# Mutating an antibody Fv against a bacterial bAvd-like protein

Our target is a bAvd-like domain-containing protein from bacteria.

Target sequence: MNYQRLPIWQQANRLLFELEISVKQFSRYHKYSVGLELRQTVLRLCKAIHRAFTRKNSKIKCIQHVVELIDDLKFQLQLTKELKAFKNFAQYEQLAELVVSLGKQAGGWFKQAKAEVNKVKLSVNLN

Starting Fv, numbered sequentially along each chain: VH: QVQLQESGPGLVKPSETLSLTCTVSGFSDGPYLRHWVRQAPGKGLEWLGVIIDPEFDFYNTPFTSRLTISVDTSKNQFSLKLSSVTAADTAVYYCARGSIFEGPHWGQGTLVTVSS VL: EIVLTQSPDFQSVTPKEKVTITCRASQSVDDALHWYQQKPDQSPKLLIKHATTLESGIPSRFSGSGSGTDFTLTINSLEAEDAATYYCQQNYEASRTFGQGTKLEIK

Every structure and binding outcome here is a prediction, with no experimental measurement behind it.

## Light R96N

The light R96N mutant's predicted affinity falls sharply against the starting design, our reference. In CDR-L3, this arginine forms a salt bridge with target E93. With asparagine, the Fv cannot be placed reliably on the target. We can infer that the short, neutral amide reaches too little of this surface to replace arginine.

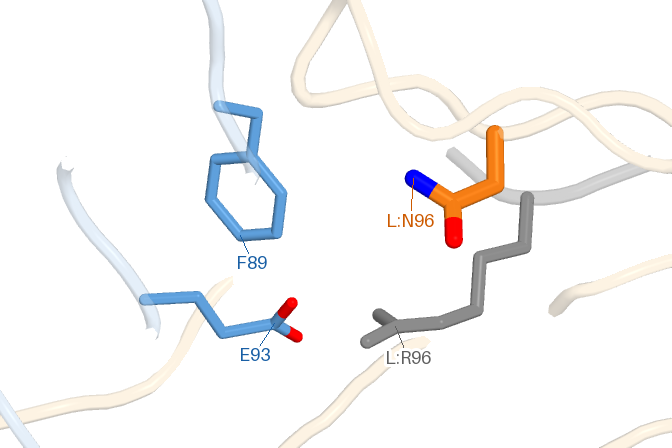
Light R96N beside target F89 and E93, with the old side chain gray, the new one orange and target residues blue. These views use one predicted model apiece and draw its polar contacts as dashes; the text follows the consensus of the predictions, so the two can differ.

## Heavy F101D and light D30Q

Heavy F101D with light D30Q versus the reference: much stronger predicted binding. In CDR-H3, phenylalanine rests against target R14, whereas aspartate just grazes target Q94. In CDR-L1, glutamine gives up a salt bridge to target K87 but still packs there, hydrogen-bonding to that residue's backbone and to target N88. Heavy I52 also gains contact with target E97. We cannot divide the credit, and both mutations enter the new reference.

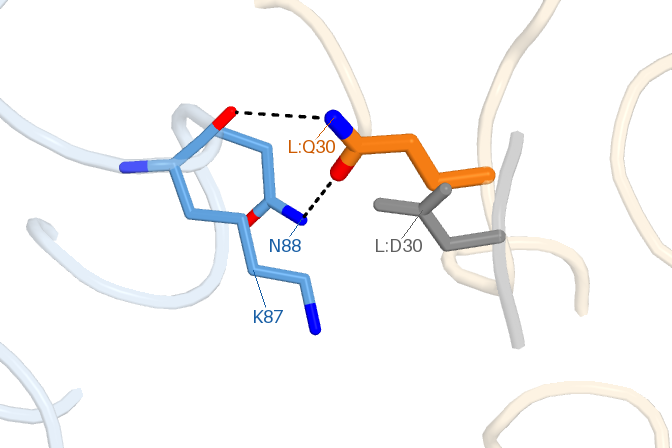
Light D30Q with target K87 and N88.

## Heavy P31R, light Q30Y and light E93R

If we introduce heavy P31R, light Q30Y and light E93R, the target is expected to find a far looser partner. Beforehand, heavy P31 skims target E97, light E93 skims target F89, and light Q30 hydrogen-bonds to the target's K87–N88 loop. Afterward, there is no dependable bound structure. Added bulk, added positive charge or lost hydrogen bonds could each contribute.

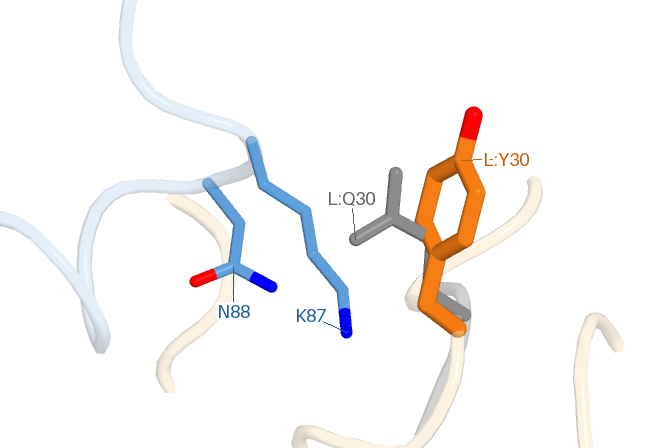
Light Q30Y, overlaid on the reference pose, near target K87 and N88.

## Light N91H

Light N91H is predicted to impair binding severely. This CDR-L3 asparagine sits against target A90, and their backbones share a hydrogen bond. The mutant yields no convincing complex, perhaps because such a close approach leaves no room for a ring.

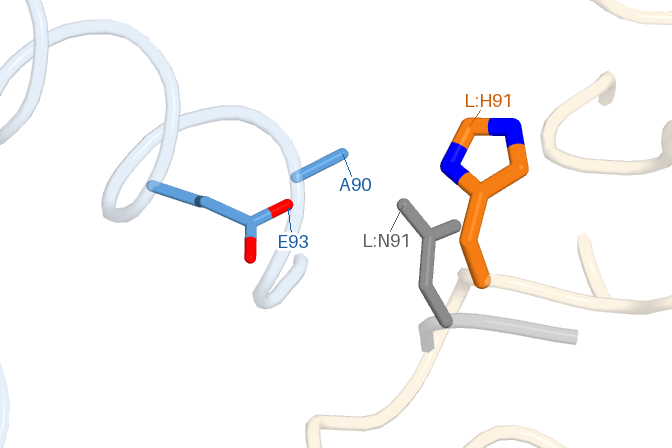
Light N91H with target A90 and E93.

## Heavy F58Q and light D31Y

As for heavy F58Q with light D31Y, the Fv ends up binding far worse in the model, with no settled placement. In the reference, heavy F58 in CDR-H2 packs against target F89 and Y92, while light D31 only brushes target K87 and N88. A polar amide plausibly suits that aromatic patch poorly, although the new tyrosine may also interfere.

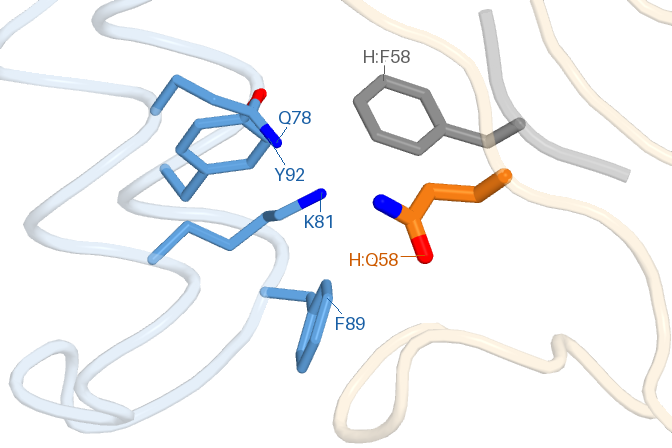
Heavy F58Q among target Q78, K81, F89 and Y92.

## Heavy Y32V

The heavy Y32V mutant's computed affinity decreases. This CDR-H1 tyrosine makes a backbone hydrogen bond to target E97 and lies against target S101 and K104. Valine contacts only target E97, and heavy R34 now sits near the like-charged target K104. Shorter reach and repulsion may both cost us.

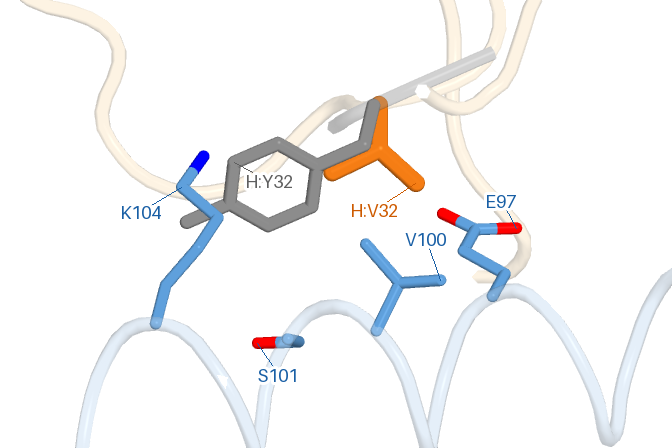
Heavy Y32V facing target E97, V100, S101 and K104.

## Heavy L33N, heavy E55D and light R96H

Heavy L33N, heavy E55D and light R96H versus the reference: about equivalent in predicted binding. Heavy L33 packs against target E93 and E97; asparagine keeps only the latter, adding a hydrogen bond. Heavy D55 retains the backbone hydrogen bond to target Q78 and adds a salt bridge to target K74. Light H96 trades the salt bridge with target E93 for packing against target F89.

So that bridge is dispensable in this combination, where gains may offset losses. We keep the reference.

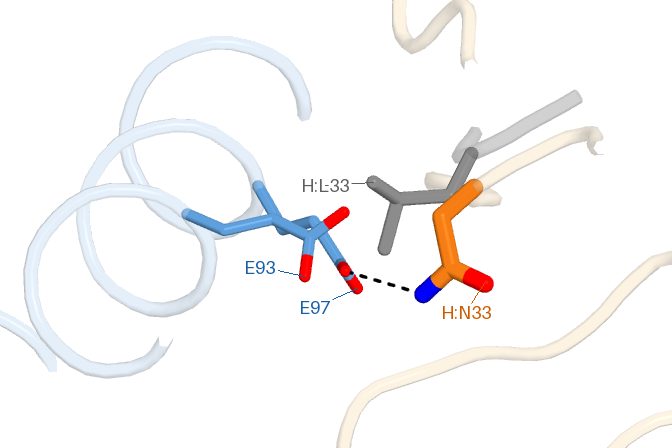
Heavy L33N with target E93 and E97.

## Heavy L33Y

Put heavy L33Y into this Fv, and the target is predicted to find it a much looser partner. Leucine fits against target E93 and E97, one helical turn apart, but tyrosine gives no trustworthy complex. Its large, rigid ring probably crowds the helix.

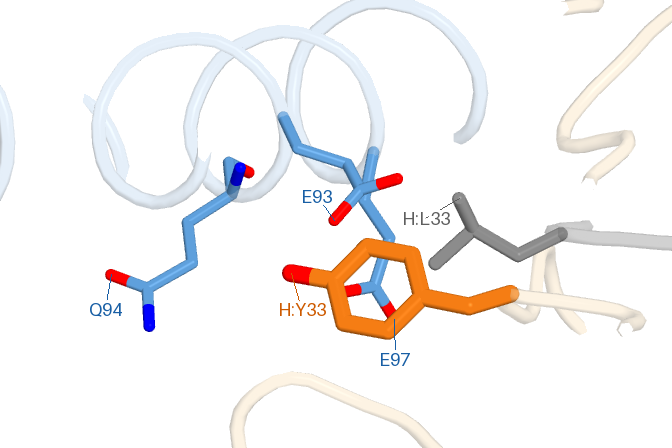
Heavy L33Y near target E93, Q94 and E97.

## Light E93H

Light E93H makes little difference to modelled binding. Glutamate and histidine both merely graze target F89, suggesting that this CDR-L3 side chain contributes little. The reference stays.

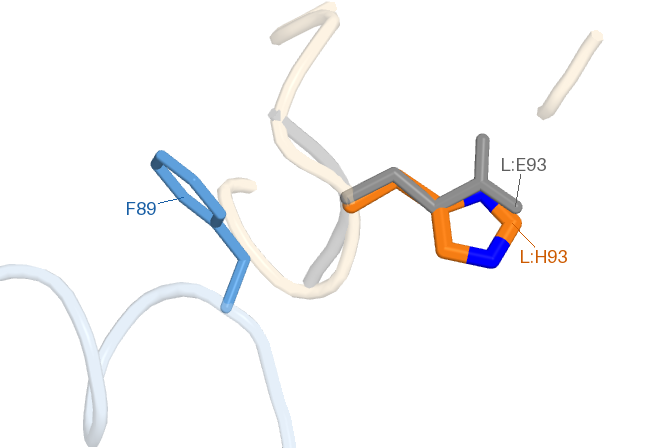
Light E93H beside target F89.

## Heavy Y32F, heavy L33F and light Y92R

With heavy Y32F, heavy L33F and light Y92R, predicted binding ends up far worse, and the bound arrangement is uncertain. Heavy Y32, which contacts target E97, S101 and K104, loses its hydroxyl. Light Y92, which lies against target N88 and pairs backbones with target F89, becomes charged. Heavy L33 becomes aromatic beside target E93 and E97. Heavy L33Y makes us suspect that ring, but this mutant doesn't isolate it.

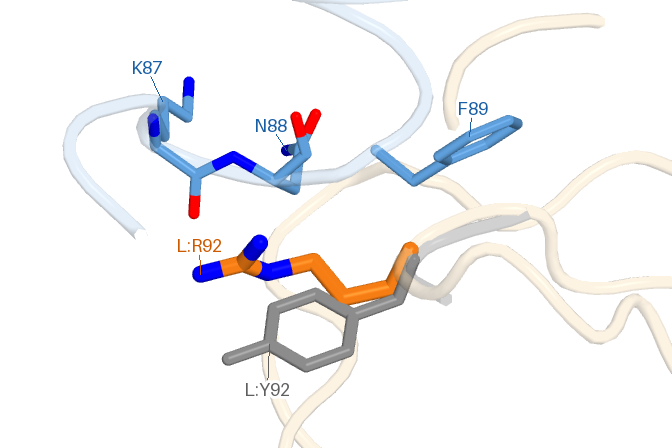
Light Y92R, overlaid on the reference pose, with target K87, N88 and F89.

## Heavy P31V

The heavy P31V mutant's predicted affinity increases. Proline hardly reaches target E97, whereas valine packs against target V100 and S101. Heavy E55 also gains a salt bridge to target K74. A small, branched hydrophobe seems to suit this helical surface, and removing proline may let CDR-H1 adjust. This becomes our reference.

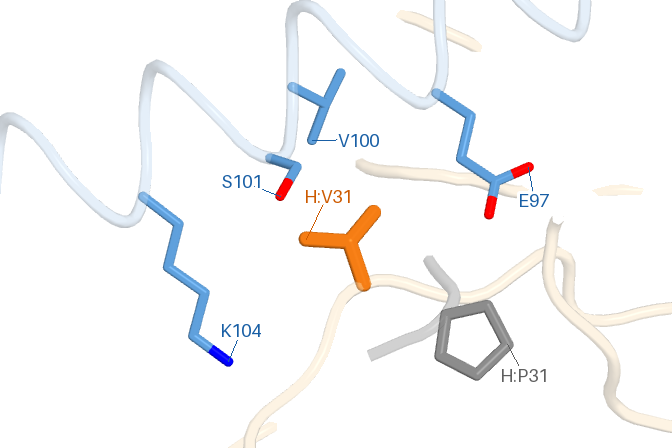
Heavy P31V facing target E97, V100, S101 and K104.

## Heavy I52Y, F58M and S99N

Heavy I52Y, F58M and S99N versus the reference: far weaker computed binding, with no credible docking. Beforehand, heavy I52 nestles against target A96, E97 and V100, heavy F58 meets target F89 and Y92, and heavy S99 skims target E97. Tyrosine may overfill the first site, and methionine may miss the aromatic packing at the second, but we cannot separate the three effects.

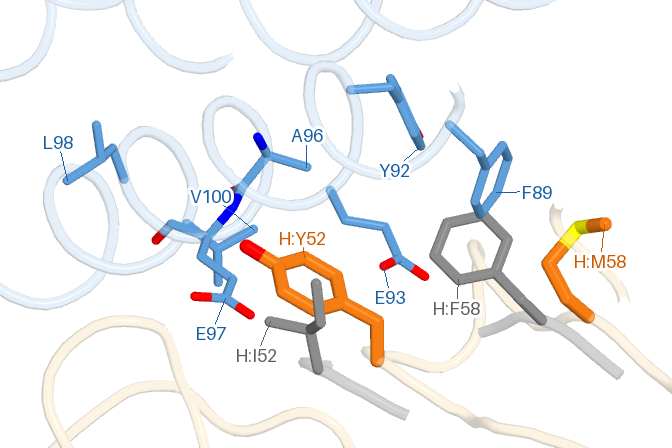
Heavy I52Y and F58M along target residues including F89, Y92, A96, E97 and V100.

## Heavy V31P, light Q30D and light A94S

If we build in heavy V31P, light Q30D and light A94S, the target is expected to find a looser partner. Proline gives up the packing against target V100 and S101. Light D30 still touches target K87 but lacks glutamine's hydrogen bonds, while light S94 meets target F89 as alanine does. Proline is a likely cause, since we have seen that position tested alone.

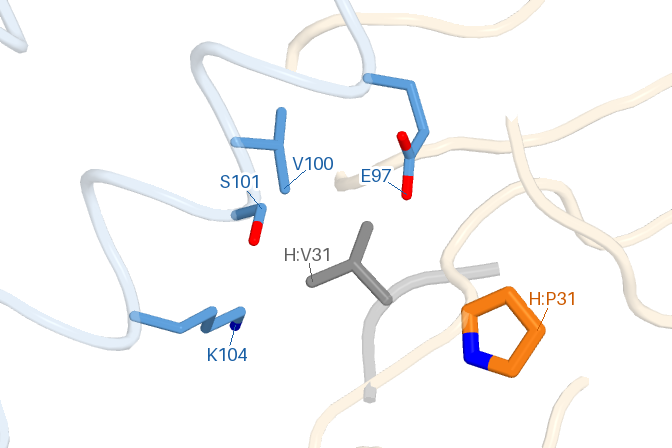
Heavy V31P facing target E97, V100, S101 and K104.

## Light Q30D, A32V and A94S

Light Q30D, A32V and A94S together are predicted to improve binding. Aspartate replaces hydrogen bonds to target K87 and N88 with a salt bridge to that lysine. Light A32 has no consistent target contact, while valine just reaches target N88 and A90. Serine preserves the contact with target F89. Nearby, new hydrogen bonds join light N91 to target E93, and light Y92 to the backbone of target K87.

Valine may help seat the light chain against this loop, though it is never tested alone. All three mutations enter the reference.

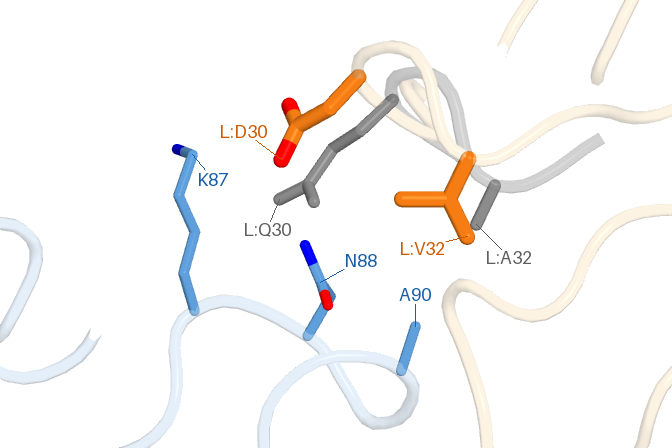
Light Q30D and A32V with target K87, N88 and A90.

## Heavy V31H and L33H

As for heavy V31H with L33H, the Fv ends up binding worse in the prediction. Heavy H31 loses valine's hold on target V100 and S101. Heavy H33 keeps leucine's contacts with target E93 and E97 and hydrogen-bonds to both.

Elsewhere, heavy Y32 gains packing against target S101 and K104, and heavy D53 forms a salt bridge with target K74. However, heavy I52 stops packing against target A96 and E97, as does light N91 against target A90. The lost packing apparently outweighs the gains.

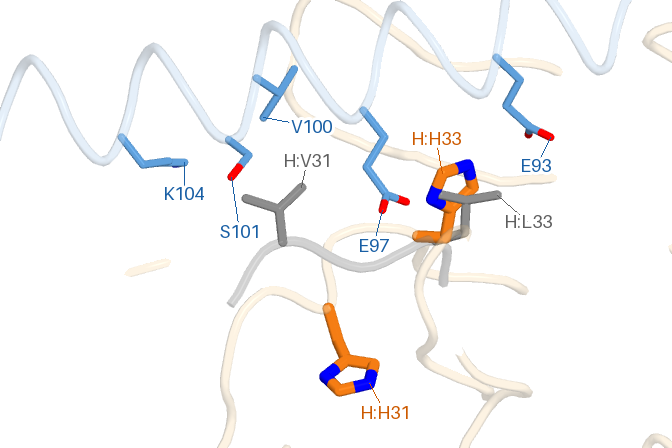
Heavy V31H and L33H along target E93, E97, V100, S101 and K104.

## Heavy L33Q, heavy D57T and light Y92V

With heavy L33Q, heavy D57T and light Y92V, predicted affinity is roughly maintained. Glutamine still packs against target E93 and swaps packing for a hydrogen bond at target E97. Neither residue at heavy 57 makes a lasting target contact.

Light V92 loses the hydrogen bond to target K87, yet keeps the contact with target N88 and the backbone pairing with target F89, which needs no aromatic ring. Packing also slips between heavy I52 and target A96, and between light N91 and target A90. The contacts don't fully explain why these losses cost so little. The reference stays.

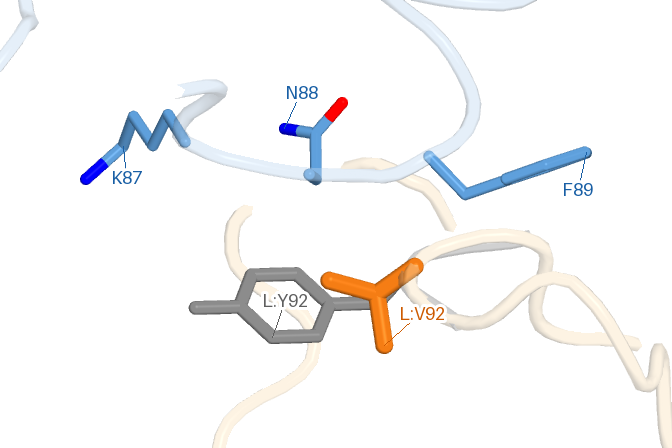
Light Y92V beside target K87, N88 and F89.

## What this target wants from a binder

Our best design carries heavy P31V and F101D with light A32V and A94S; light 30 is back to its starting aspartate. It is predicted to bind far better than the start, with a confidently modelled interface.

Its sequence: VH: QVQLQESGPGLVKPSETLSLTCTVSGFSDGVYLRHWVRQAPGKGLEWLGVIIDPEFDFYNTPFTSRLTISVDTSKNQFSLKLSSVTAADTAVYYCARGSIDEGPHWGQGTLVTVSS VL: EIVLTQSPDFQSVTPKEKVTITCRASQSVDDVLHWYQQKPDQSPKLLIKHATTLESGIPSRFSGSGSGTDFTLTINSLEAEDAATYYCQQNYESSRTFGQGTKLEIK

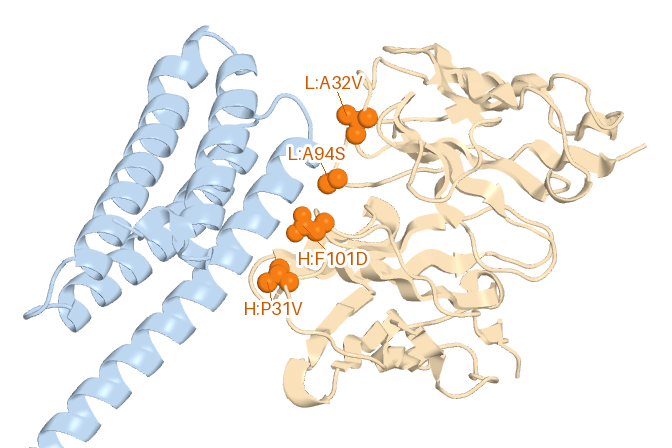
The whole final complex, with the target pale blue, the Fv pale orange and side chains that differ from the start as orange spheres.

The predictions favor hydrophobic heavy-chain contacts along the target's helical face. Aliphatic heavy V31, L33, I52 and I100 cover the stretch from target E93 to S101, while aromatic heavy F56 and F58 cover the patch around target F89 and Y92.

Around that core, they favor complementary charges: heavy D29 with target K104, heavy E55 with target K74, heavy D101 with target R14, light D30 with target K87, and light R96 with target E93. Light N91 and Y92 add backbone hydrogen bonds to target A90 and F89.

There is some latitude. Light 93 accepts histidine, and in combinations heavy 33 accepts asparagine or glutamine, light 30 glutamine, light 92 valine and light 96 histidine. The predictions argue against tyrosine at heavy 33, proline at heavy 31, valine at heavy 32, histidine at light 91 and asparagine at light 96. Less certainly, because the evidence comes from combined mutations, they discourage other rings at heavy 33, bulkier side chains at heavy 31 or 52, and removing the ring at heavy 58.